# Designing a minibinder against CheW

The target is the chemotaxis protein CheW from Geobacter sp.

Target sequence: MSGEGARLIVFPVAGRSHALALQQAAEVLEGMPAHPVPGVPPFLDEAVNVHGRIVPVLDLAPFLGLGPRTAGGAIIVLDRQVAELALRGGGGVSILPADRVTGAAESDRPEIERYLLMARERVALLAVERLVGLVEEQLSNSMWRINGQDSDDRG

Starting binder: QKIEDLLEIYEEKNKGKLDKELLESLAKLFIRFIIRGEFISNDDVKEVMEELAELAKSNGNEEYVDKFKRFIAAITLDPDDFEKEFEKAIEKAK

Backbone model:
């Protein structure tokens, strides 16, 4: 009986529709205060307290290079088995059945699993686990003073 | 566990010198490990952030002392009590 009513969370990021599979999310928060995290890049400089757990919030617009820092919108908390991370797209969230998908196209972007055609628009399906890996990679690269000498000479 | 070992090494290596870039690198390390689920509890996260605040204080970096203390207050407070405890943390930072 699983698989019936497979669903996608659909949300805008800088005016472009994105999605992730509903089972990759634990919950959607609206109106939850997010708090500044010192010393980290702007795309990850907030955290929320989710039932006693501290969960960093990824601001998708700047992280994906689509727009400036967002100031609101729903926060999609990922399933803990995926990561202790939440996503912010800057807008609202819709939950739609996957049978609304009428086509798909391949993606050459590591953070996008594929592009979906849904009724009126093209929707970027996030490769959520790869997205998490990219976040970790950017954090690790910016910690090169901790991990040893990596030359990042912008000469 | 690996996080704690790495932090201990960095703290020992940099005891007498903590510039802004090292503090930021340590903060990024902690966020990365939170994302990976490598902290057992908020108490572990709080403890590490308290160590960063003390390192910032010993280095005379008052901006980061304030920032870390604000974050510690935010992550340890019930949302219902946040305004009261946040104000206390700000006053204590003065």
């Amino acid at each position: 009986m699983s698989g019936e009513g497979a669903r996608l969370i659909v949300f805008p990021v800088a005016g472009r529709s994105h999605a992730l599979a509903l089972q990759q999310a634990a919950e959607v928060l609206e109106g939850m205060p997010a708090h500044p995290v010192p010393g980290v890049p702007p795309f990850l400089d907030e955290a929320v307290n989710v039932h006693g757990r501290i969960v960093p919030v990824l601001d998708l617009a700047p992280f994906l290079g689509l727009g400036p820092r967002t100031a609101g919108g729903a926060i999609i908390v990922l399933d803990r088995q995926v990561a202790e991370l939440a996503l912010r797209g800057g807008g609202g969230v819709s939950i739609l059945p996957a049978d609304r998908v009428t086509g798909a196209a391949e993606s050459d972007r590591p953070e996008i699993e594929r592009y979906l055609l849904m009724a009126r628009e093209r929707v970027a399906l996030l490769a959520v686990e790869r997205l998490v890996g990219l976040v970790e990679e950017q954090l690790s690269n910016s910690m090169w003073r901790i991990n040893g000498q990596d030359s990042d000479d912008r000469g | 566990q690996k996080i704690e070992d790495l932090l201990e090494i960095y703290e020992e290596k940099n005891k007498g010198k903590l510039d802004k870039e090292l503090l930021e690198s340590l903060a990024k390390l902690f966020i990365r490990f939170i994302i990976r689920g490598e902290f057992i509890s908020n108490d572990d996260v709080k403890e590490v952030m308290e160590e960063l605040a003390e390192l910032a204080k010993s280095n005379g970096n008052e901006e980061y002392v304030d920032k870390f203390k604000r974050f510690i207050a935010a992550i340890t407070l019930d949302p219902d009590d946040f305004e009261k405890e946040f104000e206390k943390a700000i006053e204590k930072a003065k």

Nothing here has been tested at the bench: all structures and all changes in binding are computed predictions.

Mutant 1. Y10F, L29F and I75E are made together in the starting binder. Y10 has no steady contact with the target, L29 packs against target M143, and I75 rests on target I54. The mutant is predicted to bind more weakly and is set aside. The model cannot place it with confidence, so there are no new contacts to read. A charge beside I54 or a bulky ring beside M143 could be the cost, but neither is tested alone.

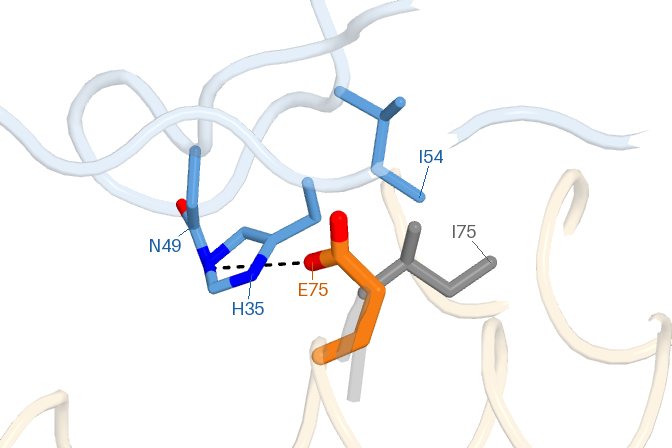
Binder substitution I75E near target H35, N49 and I54, with the old side chain gray, the new one orange and the target's residues blue. Each close-up shows one of several predicted models, with close polar atoms joined by dashes; a bond that most other predictions lack is treated as absent in the text.

Mutant 2. I40S changes a binder loop residue that makes no steady contact with the target. Predicted affinity is about the same, and the starting binder stays the best design so far. Serine makes no steady contact either, which suggests that the side chain matters little in this setting.

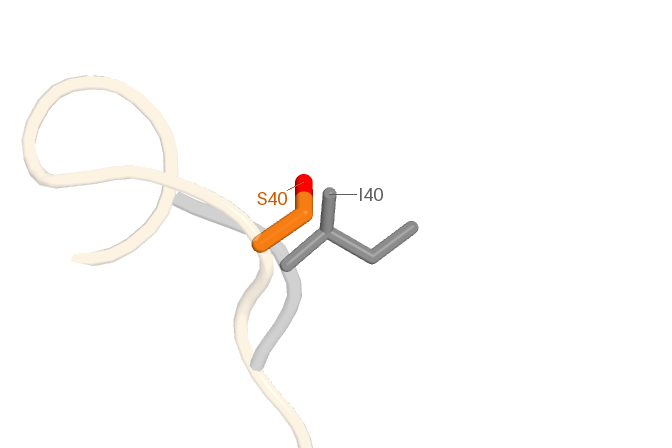
Binder substitution I40S, with no target residue near enough to be drawn.

Mutant 3. The substitutions are E21Q and G37R. Binder E21, in helix 2, packs against target R145 and forms a salt bridge with it, while the loop residue G37 only grazes target E84. This mutant is less likely to bind, by the model, and is dropped. No reliable binding arrangement emerges. Glutamine removes the charge that paired with R145, and arginine restricts a flexible loop position; either might be responsible.

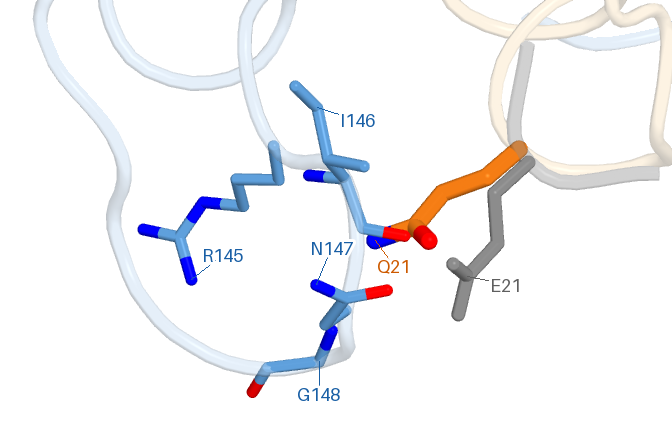
Binder substitution E21Q near target R145, I146, N147 and G148.

Mutant 4. L6V, K28V and F68V introduce three valines. Binder L6 has no steady target contact, K28 in helix 2 lies against target V40, P41, L139, S142 and M143, and F68 in helix 4 packs on target P38. Predicted binding is essentially unchanged, so none is kept. Binder V28 reaches only P41, L139 and M143, V68 still meets P38, and V6 makes no steady contact. Shedding a charge on a largely nonpolar patch may offset the shorter reach at position 28.

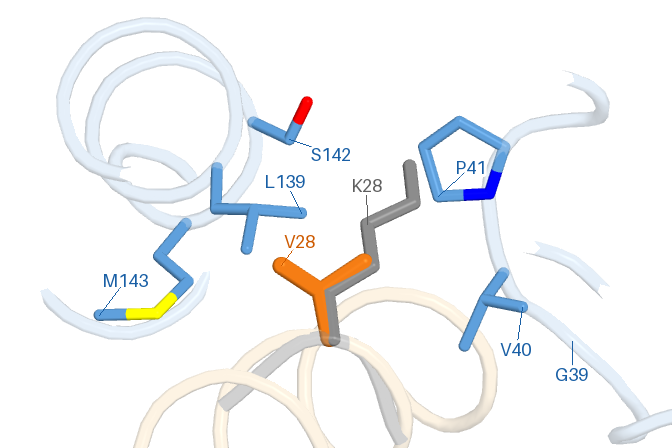
Binder substitution K28V among target V40, P41, L139, S142 and M143.

Mutant 5. K28I alone replaces the same binder lysine, which spans target V40, P41, L139, S142 and M143. The mutant is predicted to bind more tightly and becomes the best design so far. Isoleucine keeps all five partners, and nearby binder R32 gains a salt bridge to target E136 and a contact with target S140. The patch probably prefers an uncharged, hydrophobic side chain, and isoleucine covers more of it than valine does.

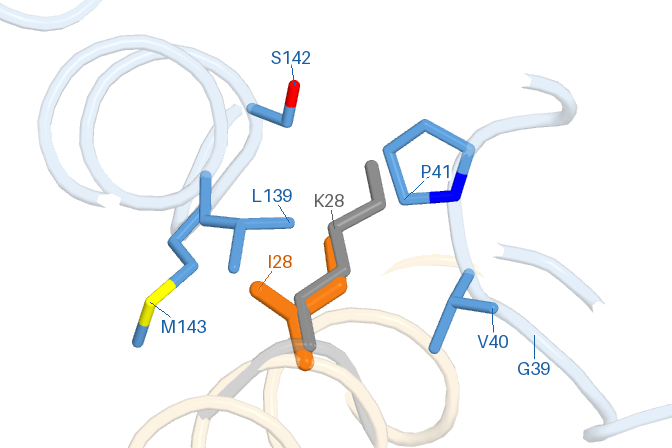
Binder substitution K28I among target V40, P41, L139, S142 and M143.

Mutant 6. I31V, A74D and D80P come next. Binder I31, in helix 2, packs against target V37, V40, L44 and P56. Binder A74, in helix 4, touches target H35, and D80 sits in a loop without a steady partner. Predicted affinity is higher, and all three are carried forward. Binder V31 gives up V37 but keeps the other three, D74 stays against H35, and P80 makes no steady contact. Binder I75 gains target H35, V48 and N49. Aspartate may suit the histidine and proline may stiffen the loop, but the credit cannot be divided.

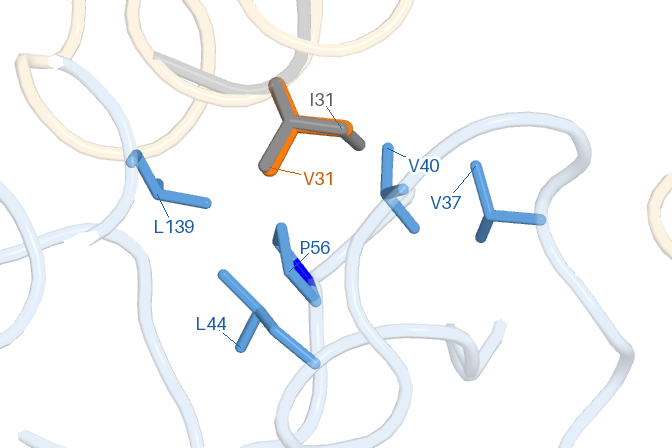
Binder substitution I31V near target V37, V40, L44 and P56.

Mutant 7. This mutant combines I35M, R36S and E85D. Binder I35, in helix 2, packs on target L85 and makes a backbone-to-backbone hydrogen bond with target E84. Its neighbor R36 forms a salt bridge with target E136, while binder E85 has no steady contact. The model expects weaker binding, so the substitutions are discarded. Methionine keeps the old contacts and adds target V135, but S36 has no steady partner, and binder R32 stops packing on target E136 and M143. The lost salt bridge is a plausible cause, though it is not isolated.

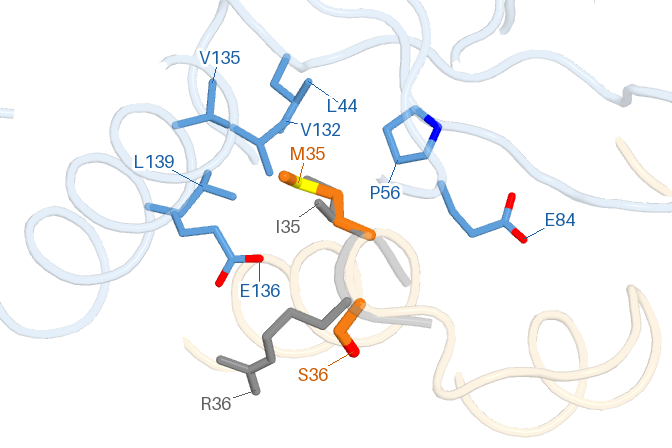
Binder substitutions I35M and R36S near target E84, V135, E136 and L139.

Mutant 8. E24R, K67L and F68Y surround one target loop: binder E24 packs on target G39, and binder K67 and F68 both pack on target P38. Predicted affinity is far lower, and none is kept. The new residues retain those contacts, and R24 adds a hydrogen bond to the backbone of target S142. However, binder A27, Y64 and F71 lose target G39, P38 and A47, respectively. The fit around this loop seems to be disturbed, and an extra hydrogen bond does not make up for it.

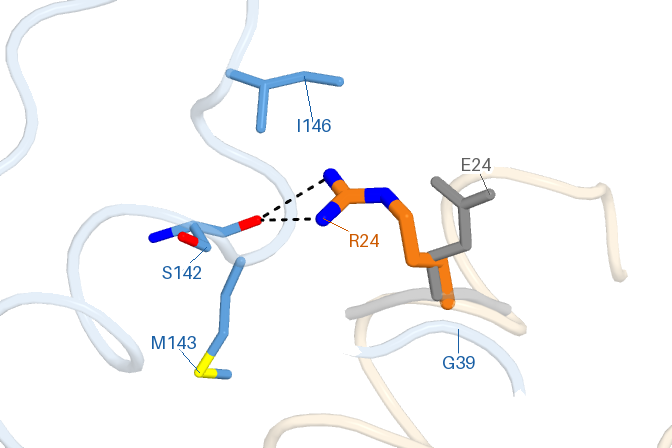
Binder substitution E24R near target G39, S142, M143 and I146.

Mutant 9. The substitutions are S25E and N42V. Binder S25, in helix 2, packs on target M143 and W144 and hydrogen bonds to the W144 backbone. Binder N42, in helix 3, packs on target G52 and R53 and bonds to the backbone of G52 and I54. The pair is more likely to bind, by the model, and gives the new best design so far. Binder E25 packs along target M143 through I146 and bonds to the backbone of W144, R145 and I146. Binder V42 packs on G52 and I54, with a backbone-to-backbone bond to G52. Binder I9 and K13 also gain target I146, although I75 loses its recently added contacts. A carboxylate can accept hydrogen bonds from several backbone amides, and valine suits the nonpolar I54, so both substitutions may contribute.

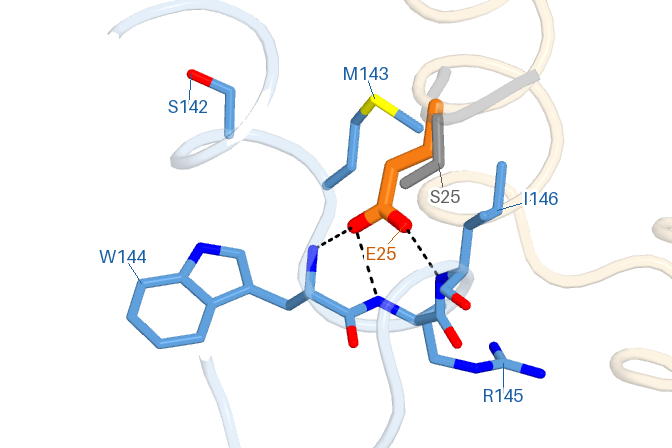
Binder substitution S25E beside target M143, W144, R145 and I146.

Mutant 10. I28V and F82V shorten two hydrophobic side chains. Binder I28 packs on target V40, P41, L139 and M143, and F82 in helix 5 lies against target E27, L29, M32, V50 and H51. The mutant is predicted to bind more weakly and is not retained. Binder V28 holds V40 and L139 and touches target W144, but loses P41 and M143, while V82 has no steady contact. Reduced nonpolar packing at either site could explain this. Valine again covers position 28's patch less fully than isoleucine.

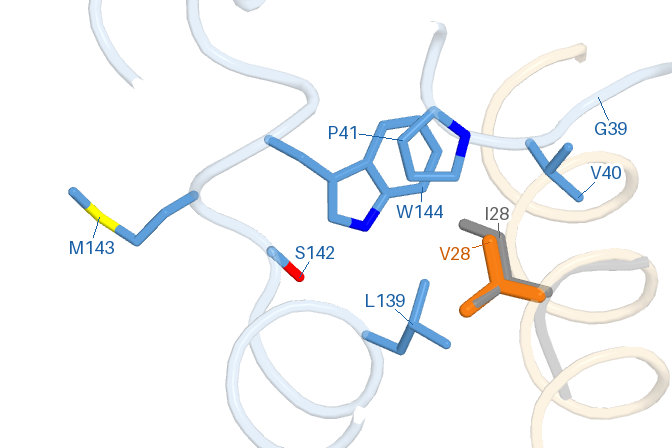
Binder substitution I28V near target V40, P41, L139, M143 and W144.

Mutant 11. D78K is paired with F86Y. The binder loop residue D78 hydrogen bonds to target H35 and packs on target N49, and F86 in helix 5 packs on target A26, E27 and V28. Predicted affinity barely moves, and the best design so far stands. Neither new residue keeps a steady contact, so the old ones probably contribute little. A contact seen in a model need not be an important one.

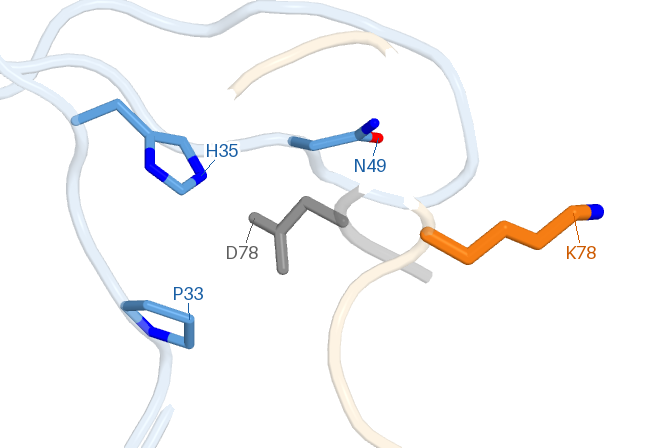
Binder substitution D78K near target P33, H35 and N49.

Mutant 12. A27W and D78Y add two aromatic rings. Binder A27, in helix 2, sits against target G39, and D78 meets target H35 and N49. By the model, this mutant is much less likely to bind, and it is abandoned. Binder W27 packs on target V37 and V40 and bonds to the backbone of P38, while Y78 touches target P33. Binder V31 loses target V40, and Y64 loses target P38. Because position 78 tolerates lysine, the likelier cause is tryptophan crowding a loop that alanine fits closely.

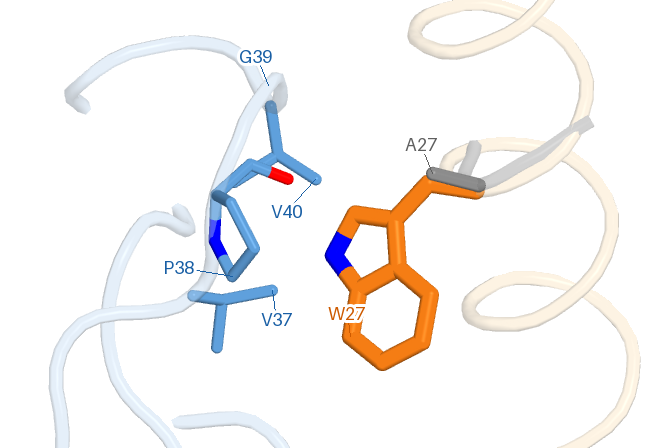
Binder substitution A27W near target V37, P38, G39 and V40.

Mutant 13. E25K, K67L and D78A are made together. Binder E25 packs along target M143 through I146 and bonds to the backbone there, K67 packs on target P38, and D78 meets target H35 and N49. Predicted affinity falls sharply, so none is adopted. Binder K25 touches target M143 and hydrogen bonds to N147, but the backbone bonds are gone, as are the contacts of binder I9 and K13 with target I146. Binder L67 keeps P38, and A78 has no steady partner. Lysine cannot accept hydrogen bonds as glutamate does, which may explain much of the loss. K67L remains a suspect too, since mutant 8 also carries it.

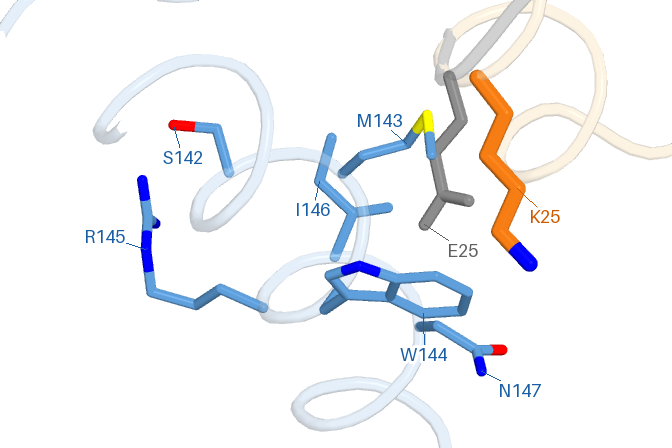
Binder substitution E25K near target M143, W144, R145, I146 and N147.

Mutant 14. G37K, I90W and K92W alter the margins of the interface. Binder G37 grazes target E84, while I90 and K92 in helix 5 brush target I95 and E30, respectively. Binding is predicted to be weaker, and the mutant is set aside. Binder K37 packs on E84 and bonds to the backbone of target R80, neither tryptophan finds a steady partner, and binder I28 loses target V40. These contacts do not clearly explain the result. Mutant 3 also replaces G37, so the loop may need glycine's flexibility.

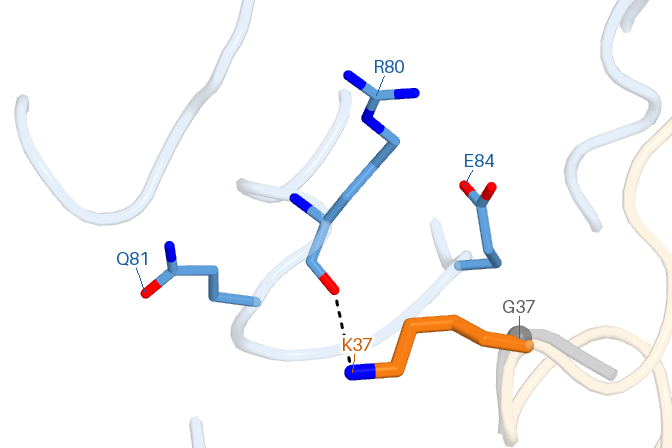
Binder substitution G37K near target R80, Q81 and E84.

Mutant 15. I35Y alone replaces the binder isoleucine that packs on target L85 and shares a backbone hydrogen bond with target E84. The mutant is predicted to bind far more weakly and is dropped. Tyrosine packs on target L85, V132, V135 and E136 and bonds to the V132 backbone, but the E84 bond disappears. Further away, binder E25 loses its bond to target W144, and binder I9 and K13 stop packing on target I146. The large ring probably shifts helix 2, so touching more residues here gives a poorer overall fit.

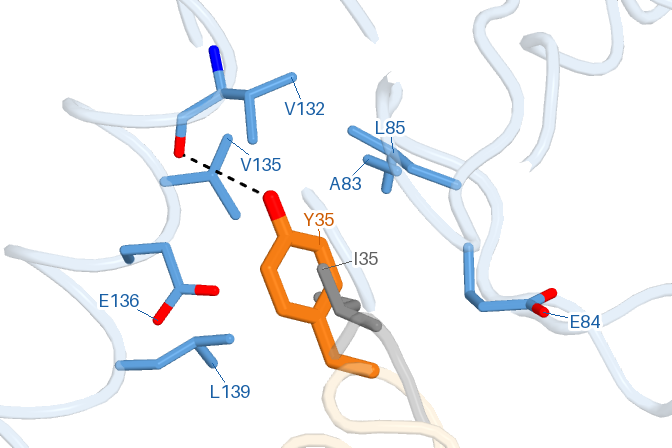
Binder substitution I35Y near target E84, L85, V132, V135 and E136.

Mutant 16. The substitutions are D5E, L22D and I40S. Binder D5 has no steady contact, L22 in helix 2 packs on target R145 and I146, and I40 now lightly touches target G52 and R53. Predicted affinity is higher, and all three join the best design so far. Binder D22 forms a salt bridge with R145, S40 makes a backbone-to-backbone bond with target I54, and E5 has no steady partner. Binder I9 and K13 lose target I146. Since I40S makes no clear difference in mutant 2, the new charge pair is an attractive explanation, though serine may help in this altered background.

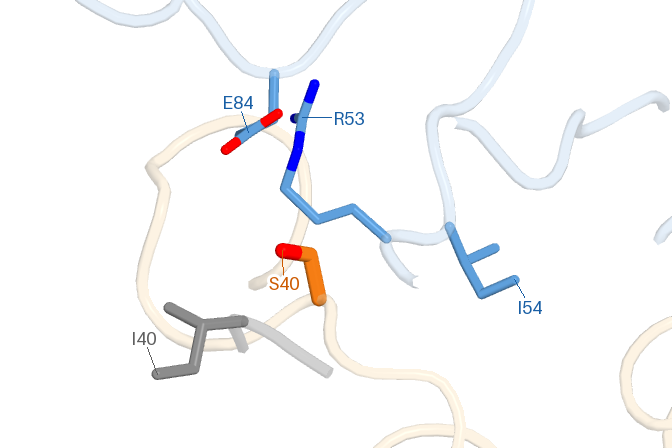
Binder substitution I40S near target R53, I54 and E84.

Mutant 17. This mutant carries Y10E, N14Y and D74H. In helix 1, binder Y10 packs on target I146 and N14 grazes target R145; binder D74 lies against target H35. The model makes it less likely to bind, and it is not kept. Binder E10 has no steady contact, Y14 packs on target W144, and H74 still meets H35. Binder E25 gains a salt bridge with target R145, but V31 loses target L44. Uncovering the nonpolar I146 or removing the acid beside H35 may outweigh the gains.

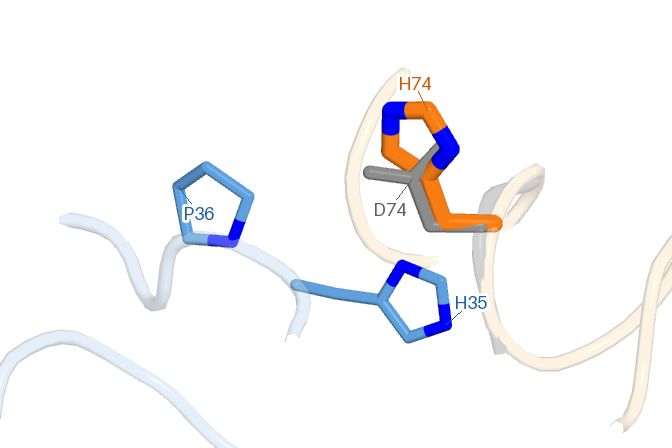
Binder substitution D74H near target H35 and P36.

The best design overall is mutant 16, which carries D5E, L22D, S25E, K28I, I31V, I40S, N42V, A74D and D80P. It is predicted to bind far more tightly than the starting binder, and its interface is modelled with confidence.

Final binder: QKIEELLEIYEEKNKGKLDKEDLEELAILFVRFIIRGEFSSVDDVKEVMEELAELAKSNGNEEYVDKFKRFIADITLDPPDFEKEFEKAIEKAK

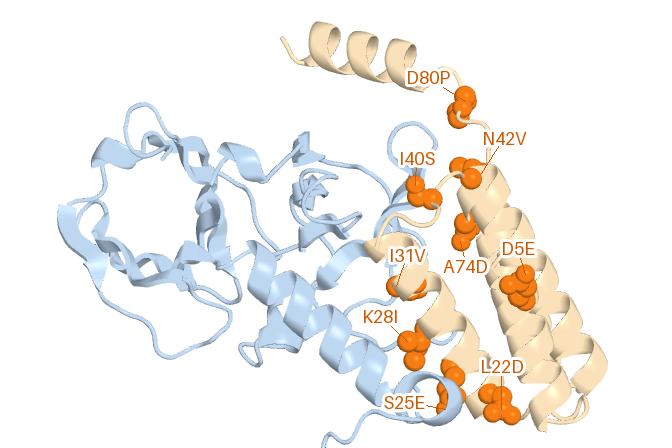
The final complex, with the target pale blue, the binder pale orange and the side chains that differ from the start as orange spheres.

The predictions favor a binder whose helix 2 lays moderately sized hydrophobic side chains on the target. Isoleucine at binder position 28, the one improvement shown in isolation, covers target V40, P41, L139 and M143. Binder V31 meets target V40, L44 and P56, and binder I35 rests on target L85 while preserving the backbone bond to E84. Around the target's P38 and G39, the favored arrangement is a small residue at binder position 27 with the aromatic Y64, F68 and F71 of helix 4.

At the edges, the model favors complementary polar groups: acids at binder positions 22 and 25 for the target's W144 and R145, and arginines at 32 and 36 for target E136. Binder S40 and V42 pair through their backbones with target I54 and G52, while binder Y10 and I75 cover target I146 and I54.

The clearest thing to avoid is a bulky ring at binder position 35. With less certainty, because the substitutions come in groups, the predictions also argue against a large residue at 27, a positive charge at 24 or 25, leucine at 67, and the loss of binder R36 or G37.